Engineer: The target is an EVE domain-containing protein from a Candidatus Saccharibacteria bacterium: MEYWLVKADPETDYSIDDLKRDKHTVWDGVHNFAAIGHIKRMNPGDFVYIYHSQKAKSIVGMAEVSGNPFENHDDPRPSWAVELTFVKKTRPVTLQDIKNEPICADWQLVRNSRLSVMPVPRSVNTWLEQQTAESD

The starting design is a nanobody of 116 residues: QVQLQESGGGLVQAGGSLRLSCVASGRTDSLKTMVWFRQAPGKERKFVAAILEEYTNYAESVKGRFTISRDNAKNTVHLQMNSLKPEDTAVYYCHSVDTVTLEPYWGKGTQVTVSS

Computed backbone of the complex, before any changes:
């Protein structure tokens, strides 16, 4: 079982509340080669933190990977997609909180602001579980 | 400890109906989203329908034919399957993730076979 993070702009793309409403969605629109490589490594049963980009800059919820990754032929650019099923909303864990935490210093969320899909290292996930224990 | 148990599968002719049930037992308070998946022989497990509170979603291939519903008093989720097609032949699984522990739970599955 692995943990991942995916980013979306809640105002122009897709929010945690949209995912809660939908329960299940195809996470698509991923074109960056490194991010596609991470999607291709996901397996059903993995967990995914949902990160709101732009003004929010926060982890705001979790989903479960609910299908094998697949090439998205409906996208005009080369892309891969994966099915996600809503698990929960969490209290926000801000990018600033993450940057202030020494355990997260080498995490790609801190080191590569352009990457929209990434693994969550086990030490980082242990900290995130503590930060996100309460949910609405 | 949580257990999910499906029932209601069987053999039915195309155009027919079946109603699946999934009973959850044990500590179920943190089982929020309930999901039906299905798996045809030699194929991947696929999303069918999900329910959270009273709101629902469906795979495109079953919209208008299947209805998911929930009876919280009995910790039971139902899948009403109408206008069944041979393509609906699969083992149907009930699934949820505990939102506190993140433990996944799966039922054993129930076989649905739709003959032409």
């Amino acid at each position: 079982m692995e943990y991942w993070l995916v980013k979306a702009d809640p105002e122009t793309d897709y929010s945690i509340d949209d995912l809660k409403r939908d329960k299940h969605t195809v996470w698509d629109g991923v074109h960056n080669f490194a991010a596609i490589g991470h999607i291709k490594r996901m397996n059903p049963g993995d967990f995914v933190y949902i990160y709101h980009s732009q003004k929010a800059k926060s982890i705001v919820g979790m989903a479960e990977v609910s299908g094998n990754p697949f090439e998205n032929h409906d996208d005009p650019r080369p892309s891969w997609a994966v099915e996600l099923t809503f698990v929960k909303k969490t209290r926000p864990v801000t990018l600033q909180d993450i940057k202030n935490e020494p355990i997260c210093a080498d995490w790609q969320l801190v080191r590569n602001s352009r990457l929209s899909v990434m693994p969550v290292p086990r030490s980082v996930n242990t900290w995130l579980e503590q930060q996100t224990a309460e949910s609405d | 400890q949580v257990q999910l148990q499906e029932s209601g599968g069987g053999l039915v002719q195309a155009g027919g109906s079946l109603r699946l049930s999934c009973v959850a037992s044990g500590r179920t308070d943190s089982l929020k989203t309930m999901v039906w998946f299905r798996q045809a022989p030699g194929k991947e497990r696929k999303f069918v329908a999900a329910i959270l509170e009273e709101y629902t979603n469906y795979a495109e291939s079953v919209k208008g034919r299947f209805t998911i519903s929930r009876d919280n008093a009995k910790n039971t989720v139902h899948l009403q399957m109408n206008s069944l097609k041979p393509e609906d032949t699969a083992v149907y699984y009930c699934h949820s993730v505990d939102t506190v522990t993140l433990e996944p739970y799966w039922g054993k599955g129930t076989q649905v076979t739709v003959s032409s």

How does it sit on the target?

Analyst: Structures and outcomes alike are computed here, with no lab measurement behind them. Numbering runs sequentially along each chain, not by an antibody scheme.

The binder's T33 in CDR1 and A50 and L52 in CDR2 gather around target K23, while binder N57 hydrogen-bonds to the backbone of target D22 and H24. In CDR3, V97, T99 and L102 cover target F47, M62, V87 and K88, and binder H95 hydrogen-bonds to target E64. Framework residues F37, E44 and F47 meet target S66, N68 and H24, respectively.

Engineer: How does T33Y alter the interaction with the target?

Analyst: The predicted interaction is greatly diminished. T33 rests against target K23, but with tyrosine the binder has no reliable placement. The ring may be too large for this spot. The starting sequence remains the working design.

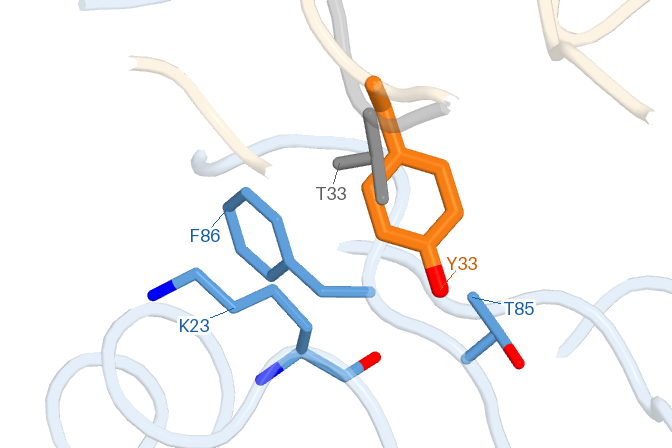
T33Y overlaid on the earlier pose near target K23, T85 and F86, with the old side chain gray, the new one orange and target residues blue. These views use one predicted model apiece and draw its polar contacts as dashes; only those that persist from model to model count as bonds in the text.

Engineer: L52W: keep or toss, binding-wise?

Analyst: Either, as predicted binding is about the same. Leucine touches target K20, K23 and F86, while tryptophan touches only the two lysines. The larger side chain brings no evident benefit, so L52 stays.

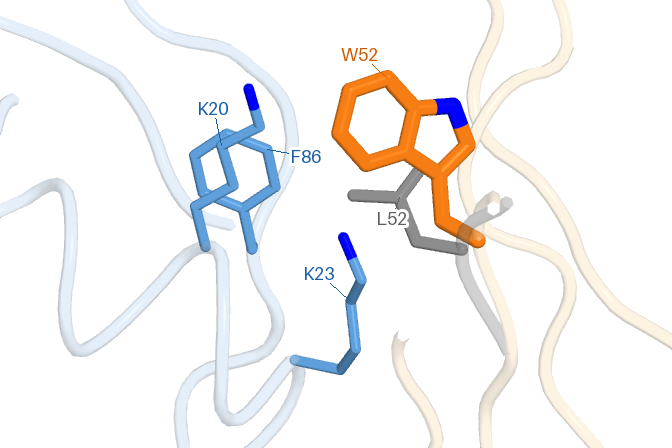
L52W with target K20, K23 and F86.

Engineer: How does T56A compare with the working design in affinity?

Analyst: It is predicted to outperform it by a wide margin. Both threonine and alanine at this CDR2 position only graze target K23, so the contacts don't explain the gain. T56A is carried forward.

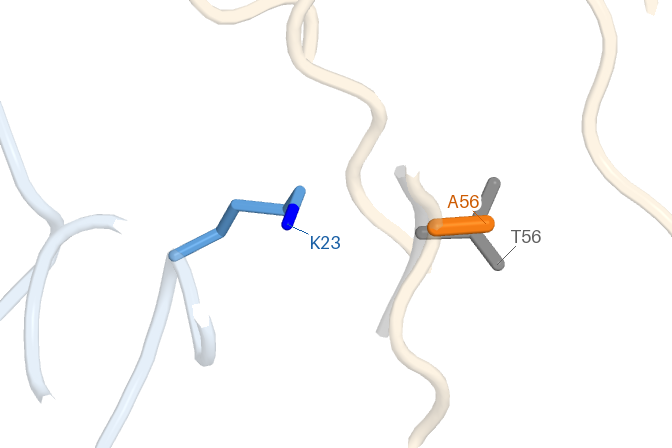
T56A beside target K23.

Engineer: Is the binder any worse after V100R?

Analyst: No, it is predicted to bind better. V100 in CDR3 has no consistent target contact, whereas arginine just reaches target E134. A positive charge near the target's acidic C-terminal tail plausibly helps. V100R joins the working design.

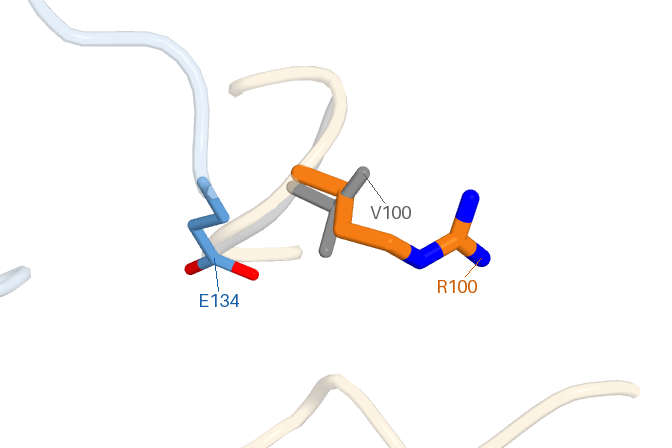
V100R beside target E134.

Engineer: What does L102E do to the interaction?

Analyst: It sharply weakens the modelled interaction. In the working design, leucine lies against target Y3, F47 and M62, and with glutamate no dependable binding arrangement emerges. Burying a charge on that hydrophobic patch is probably costly. L102 stays.

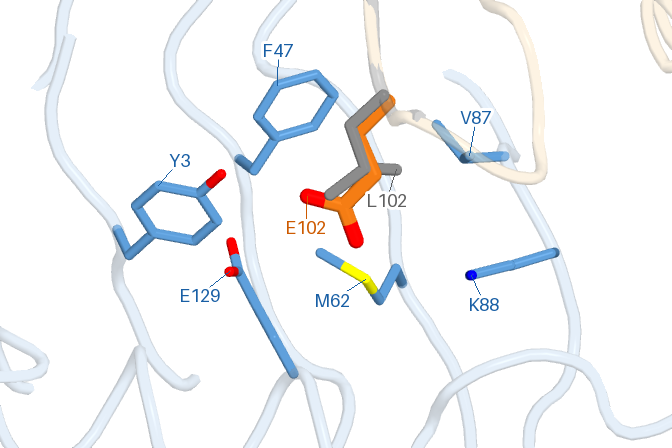
L102E overlaid on the earlier pose, with target residues including Y3, F47 and M62.

Engineer: Keep or toss Y55S?

Analyst: Keep, since predicted binding improves. Tyrosine at this CDR2 position only brushes target K23, while serine hydrogen-bonds to it. The shorter side chain seems to put its hydroxyl where the lysine can use it. The working design now carries Y55S+T56A+V100R.

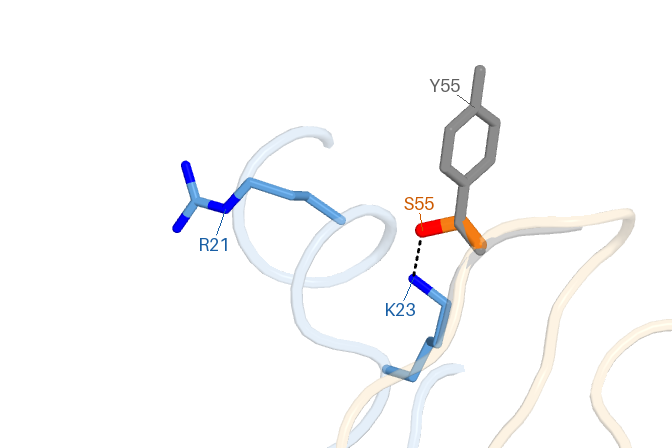
Y55S with target R21 and K23.

Engineer: Where does T99R stand against the working design in affinity?

Analyst: It falls far short in the prediction. T99 sits against target V87 and K88, and hydrogen-bonds to target E134 and, through its backbone, to K88. With arginine the binder's placement becomes uncertain. A long cation may fit poorly in this close contact beside a lysine, so T99 stays.

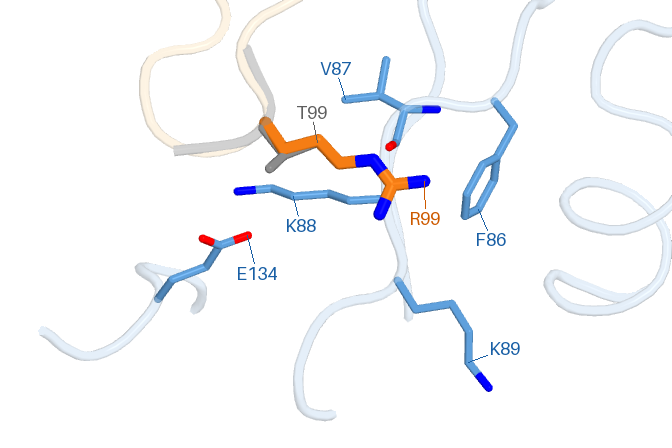
T99R overlaid on the earlier pose, with target residues including V87, K88 and E134.

Engineer: Does L102F leave it a worse binder than the working design?

Analyst: Yes, it is expected to bind worse. Here leucine contacts target F47 and M62, and phenylalanine reaches V87 and K88 as well. The wider contact doesn't explain the loss, though a flat, rigid ring may suit the patch less well. Leucine is retained.

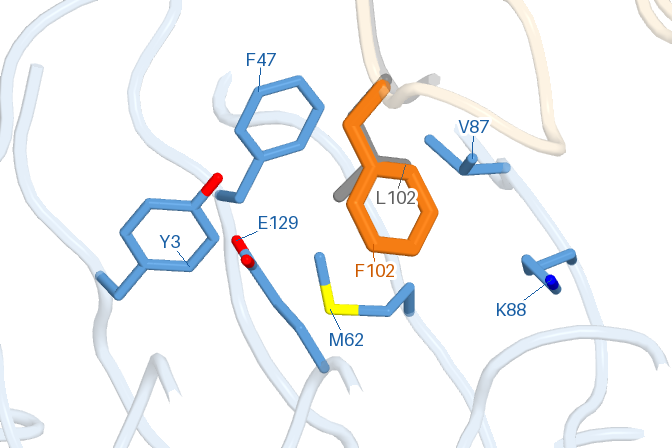
L102F with target residues including F47, M62, V87 and K88.

Engineer: How does K32P change the interaction?

Analyst: It leaves the computed interaction essentially unaltered. Neither residue at this CDR1 position keeps contact with the target. Binder T33 loses a hydrogen bond that it makes to the backbone of target F86 in the working design, at no apparent cost. K32 stays.

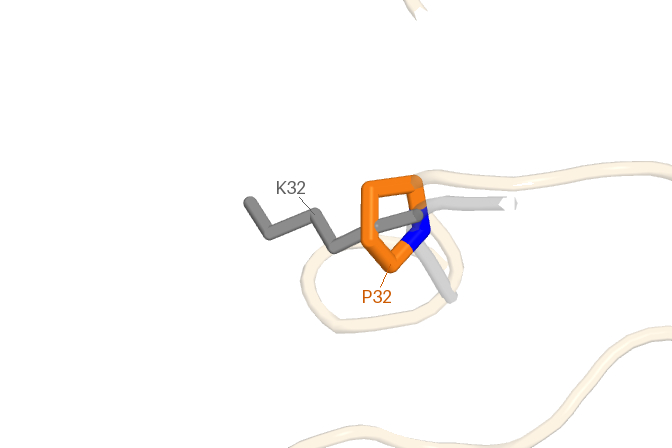
K32P, with no target residue close enough to be drawn.

Engineer: For binding, is P104D one to keep or toss?

Analyst: Toss, because predicted binding worsens. P104 in CDR3 makes only glancing contact with target E64, and aspartate puts a negative charge close to that glutamate. Repulsion is a likely cause, although binder E44 also loses its hydrogen bond to target N68.

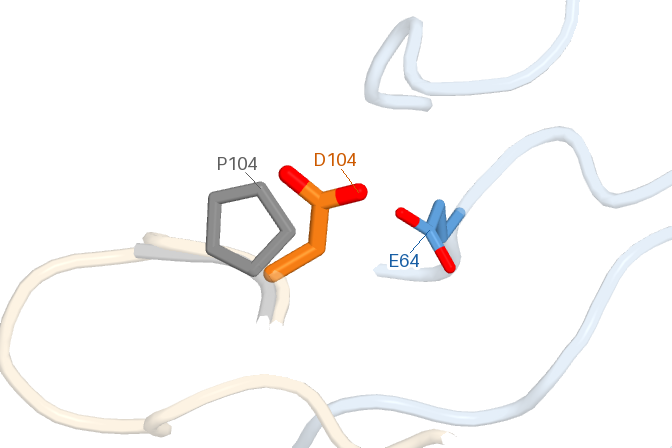
P104D beside target E64.

Engineer: How does the T33L design compare in affinity?

Analyst: Its predicted affinity closely matches the working design's. Threonine's hydrogen bond to the backbone of target F86 gives way to leucine's packing against target K23 and F86, apparently an even trade. The position seems to accept a medium aliphatic side chain more readily than tyrosine. T33 stays.

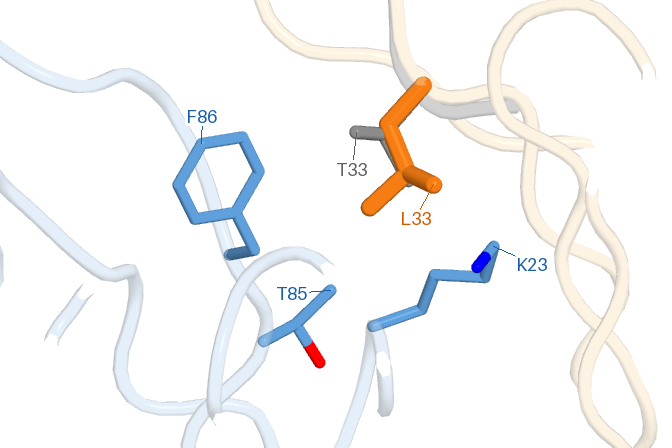
T33L with target K23, T85 and F86.

Engineer: Is binding worse after A50M?

Analyst: No, it is predicted to be about the same. Alanine contacts target K23, and methionine adds target F86. Elsewhere, binder K46 gains a salt bridge with target E83, and binder N57 settles against target K23. However, binder T33 loses its hydrogen bond to the backbone of target F86, and binder T99 loses its packing with target V87. These shifts may cancel out, and the mutation is not adopted.

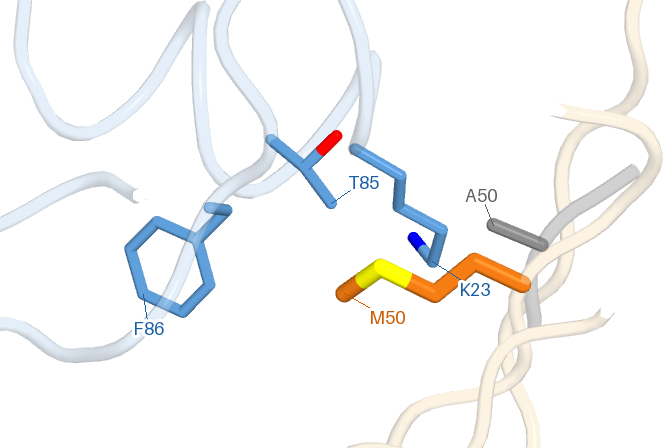
A50M with target K23, T85 and F86.

Engineer: What is the effect of V97Y on the interaction?

Analyst: The predicted interaction is much weaker. Valine nestles against target F47 and V87, while the tyrosine design cannot be placed with confidence. There is probably too little room for a large ring with a polar tip. V97 stays.

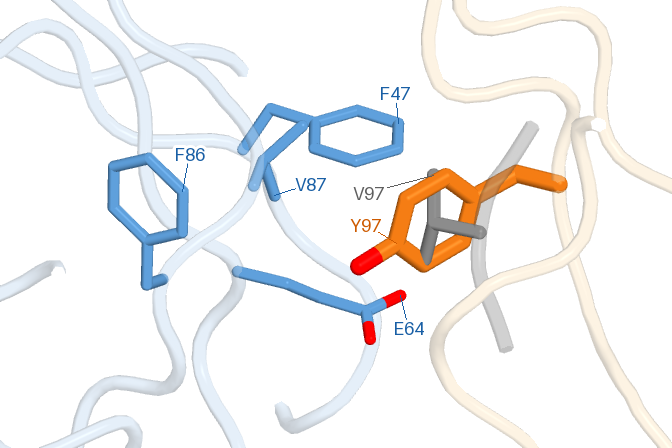
V97Y overlaid on the earlier pose near target F47, E64, F86 and V87.

Engineer: R100K: keep or toss?

Analyst: Either, as modelled binding hardly changes. In the working design, arginine forms a salt bridge with target D136, while lysine lies against target E134 instead. That suggests a positive side chain near the acidic tail matters more than one particular pairing. R100 stays.

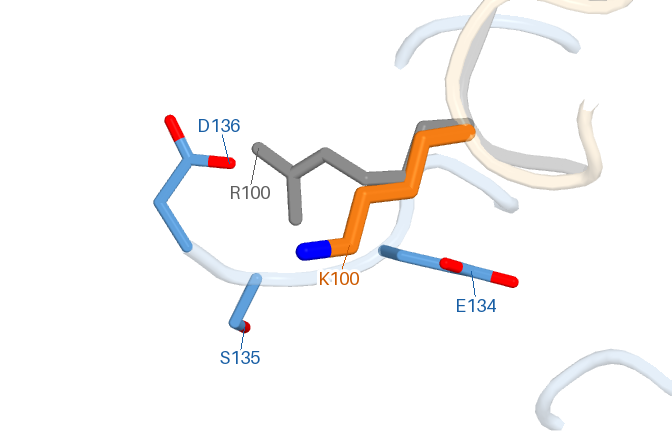
R100K with target E134, S135 and D136.

Engineer: How does P104K measure up to the working design in affinity?

Analyst: It is predicted to outperform it. Where proline only skims target E64, lysine hydrogen-bonds to the backbone of target G45 and lies along target G45 and F47. Its long chain and terminal amine probably supply packing and a hydrogen-bond donor together, and its charge may suit the acidic surroundings. P104K is carried forward.

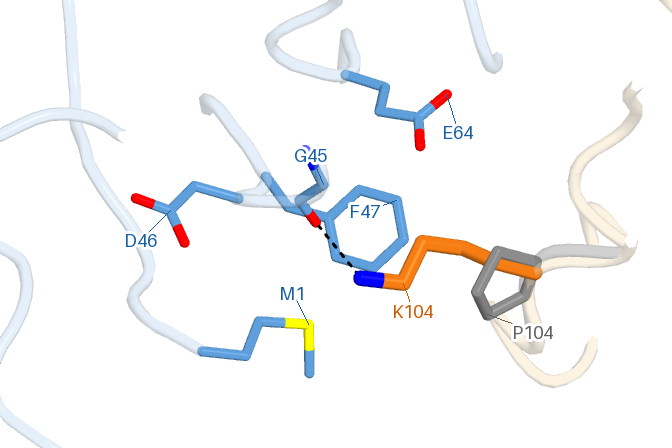
P104K with target M1, G45, D46, F47 and E64.

Engineer: Which design comes out best overall?

Analyst: Y55S+T56A+V100R+P104K, which is predicted to bind far better than the start and has a confidently modelled interface. Its sequence is: QVQLQESGGGLVQAGGSLRLSCVASGRTDSLKTMVWFRQAPGKERKFVAAILEESANYAESVKGRFTISRDNAKNTVHLQMNSLKPEDTAVYYCHSVDTRTLEKYWGKGTQVTVSS

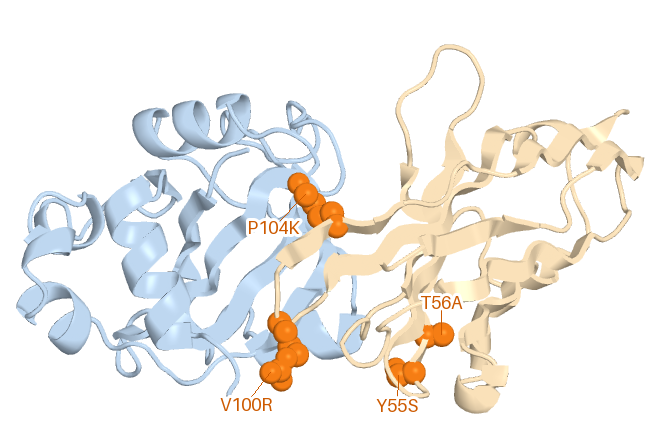
The whole final complex, with the target pale blue, the binder pale orange and the side chains of Y55S+T56A+V100R+P104K as orange spheres.

Engineer: What does this target want from a binder?

Analyst: The predictions favor modestly sized side chains over target F47, M62, V87 and K88: aliphatic V97 and L102 on the binder, with T99 both packing and hydrogen-bonding. They disfavor tyrosine at 97, arginine at 99, and glutamate or phenylalanine at 102. Around that patch they favor positive charge, with arginine or lysine at binder position 100 and lysine at 104, where aspartate is one to avoid.

Near target K23, they favor a small hydrogen-bonding serine at binder position 55 and, for reasons the contacts don't reveal, alanine at 56. Leucine at 33, methionine at 50 and tryptophan at 52 are each tolerated without gain, while tyrosine at 33 is strongly disfavored. Binder H95, N57 and the framework residues F37, E44 and F47 remain in the final interface, but no mutation here tests what those positions need.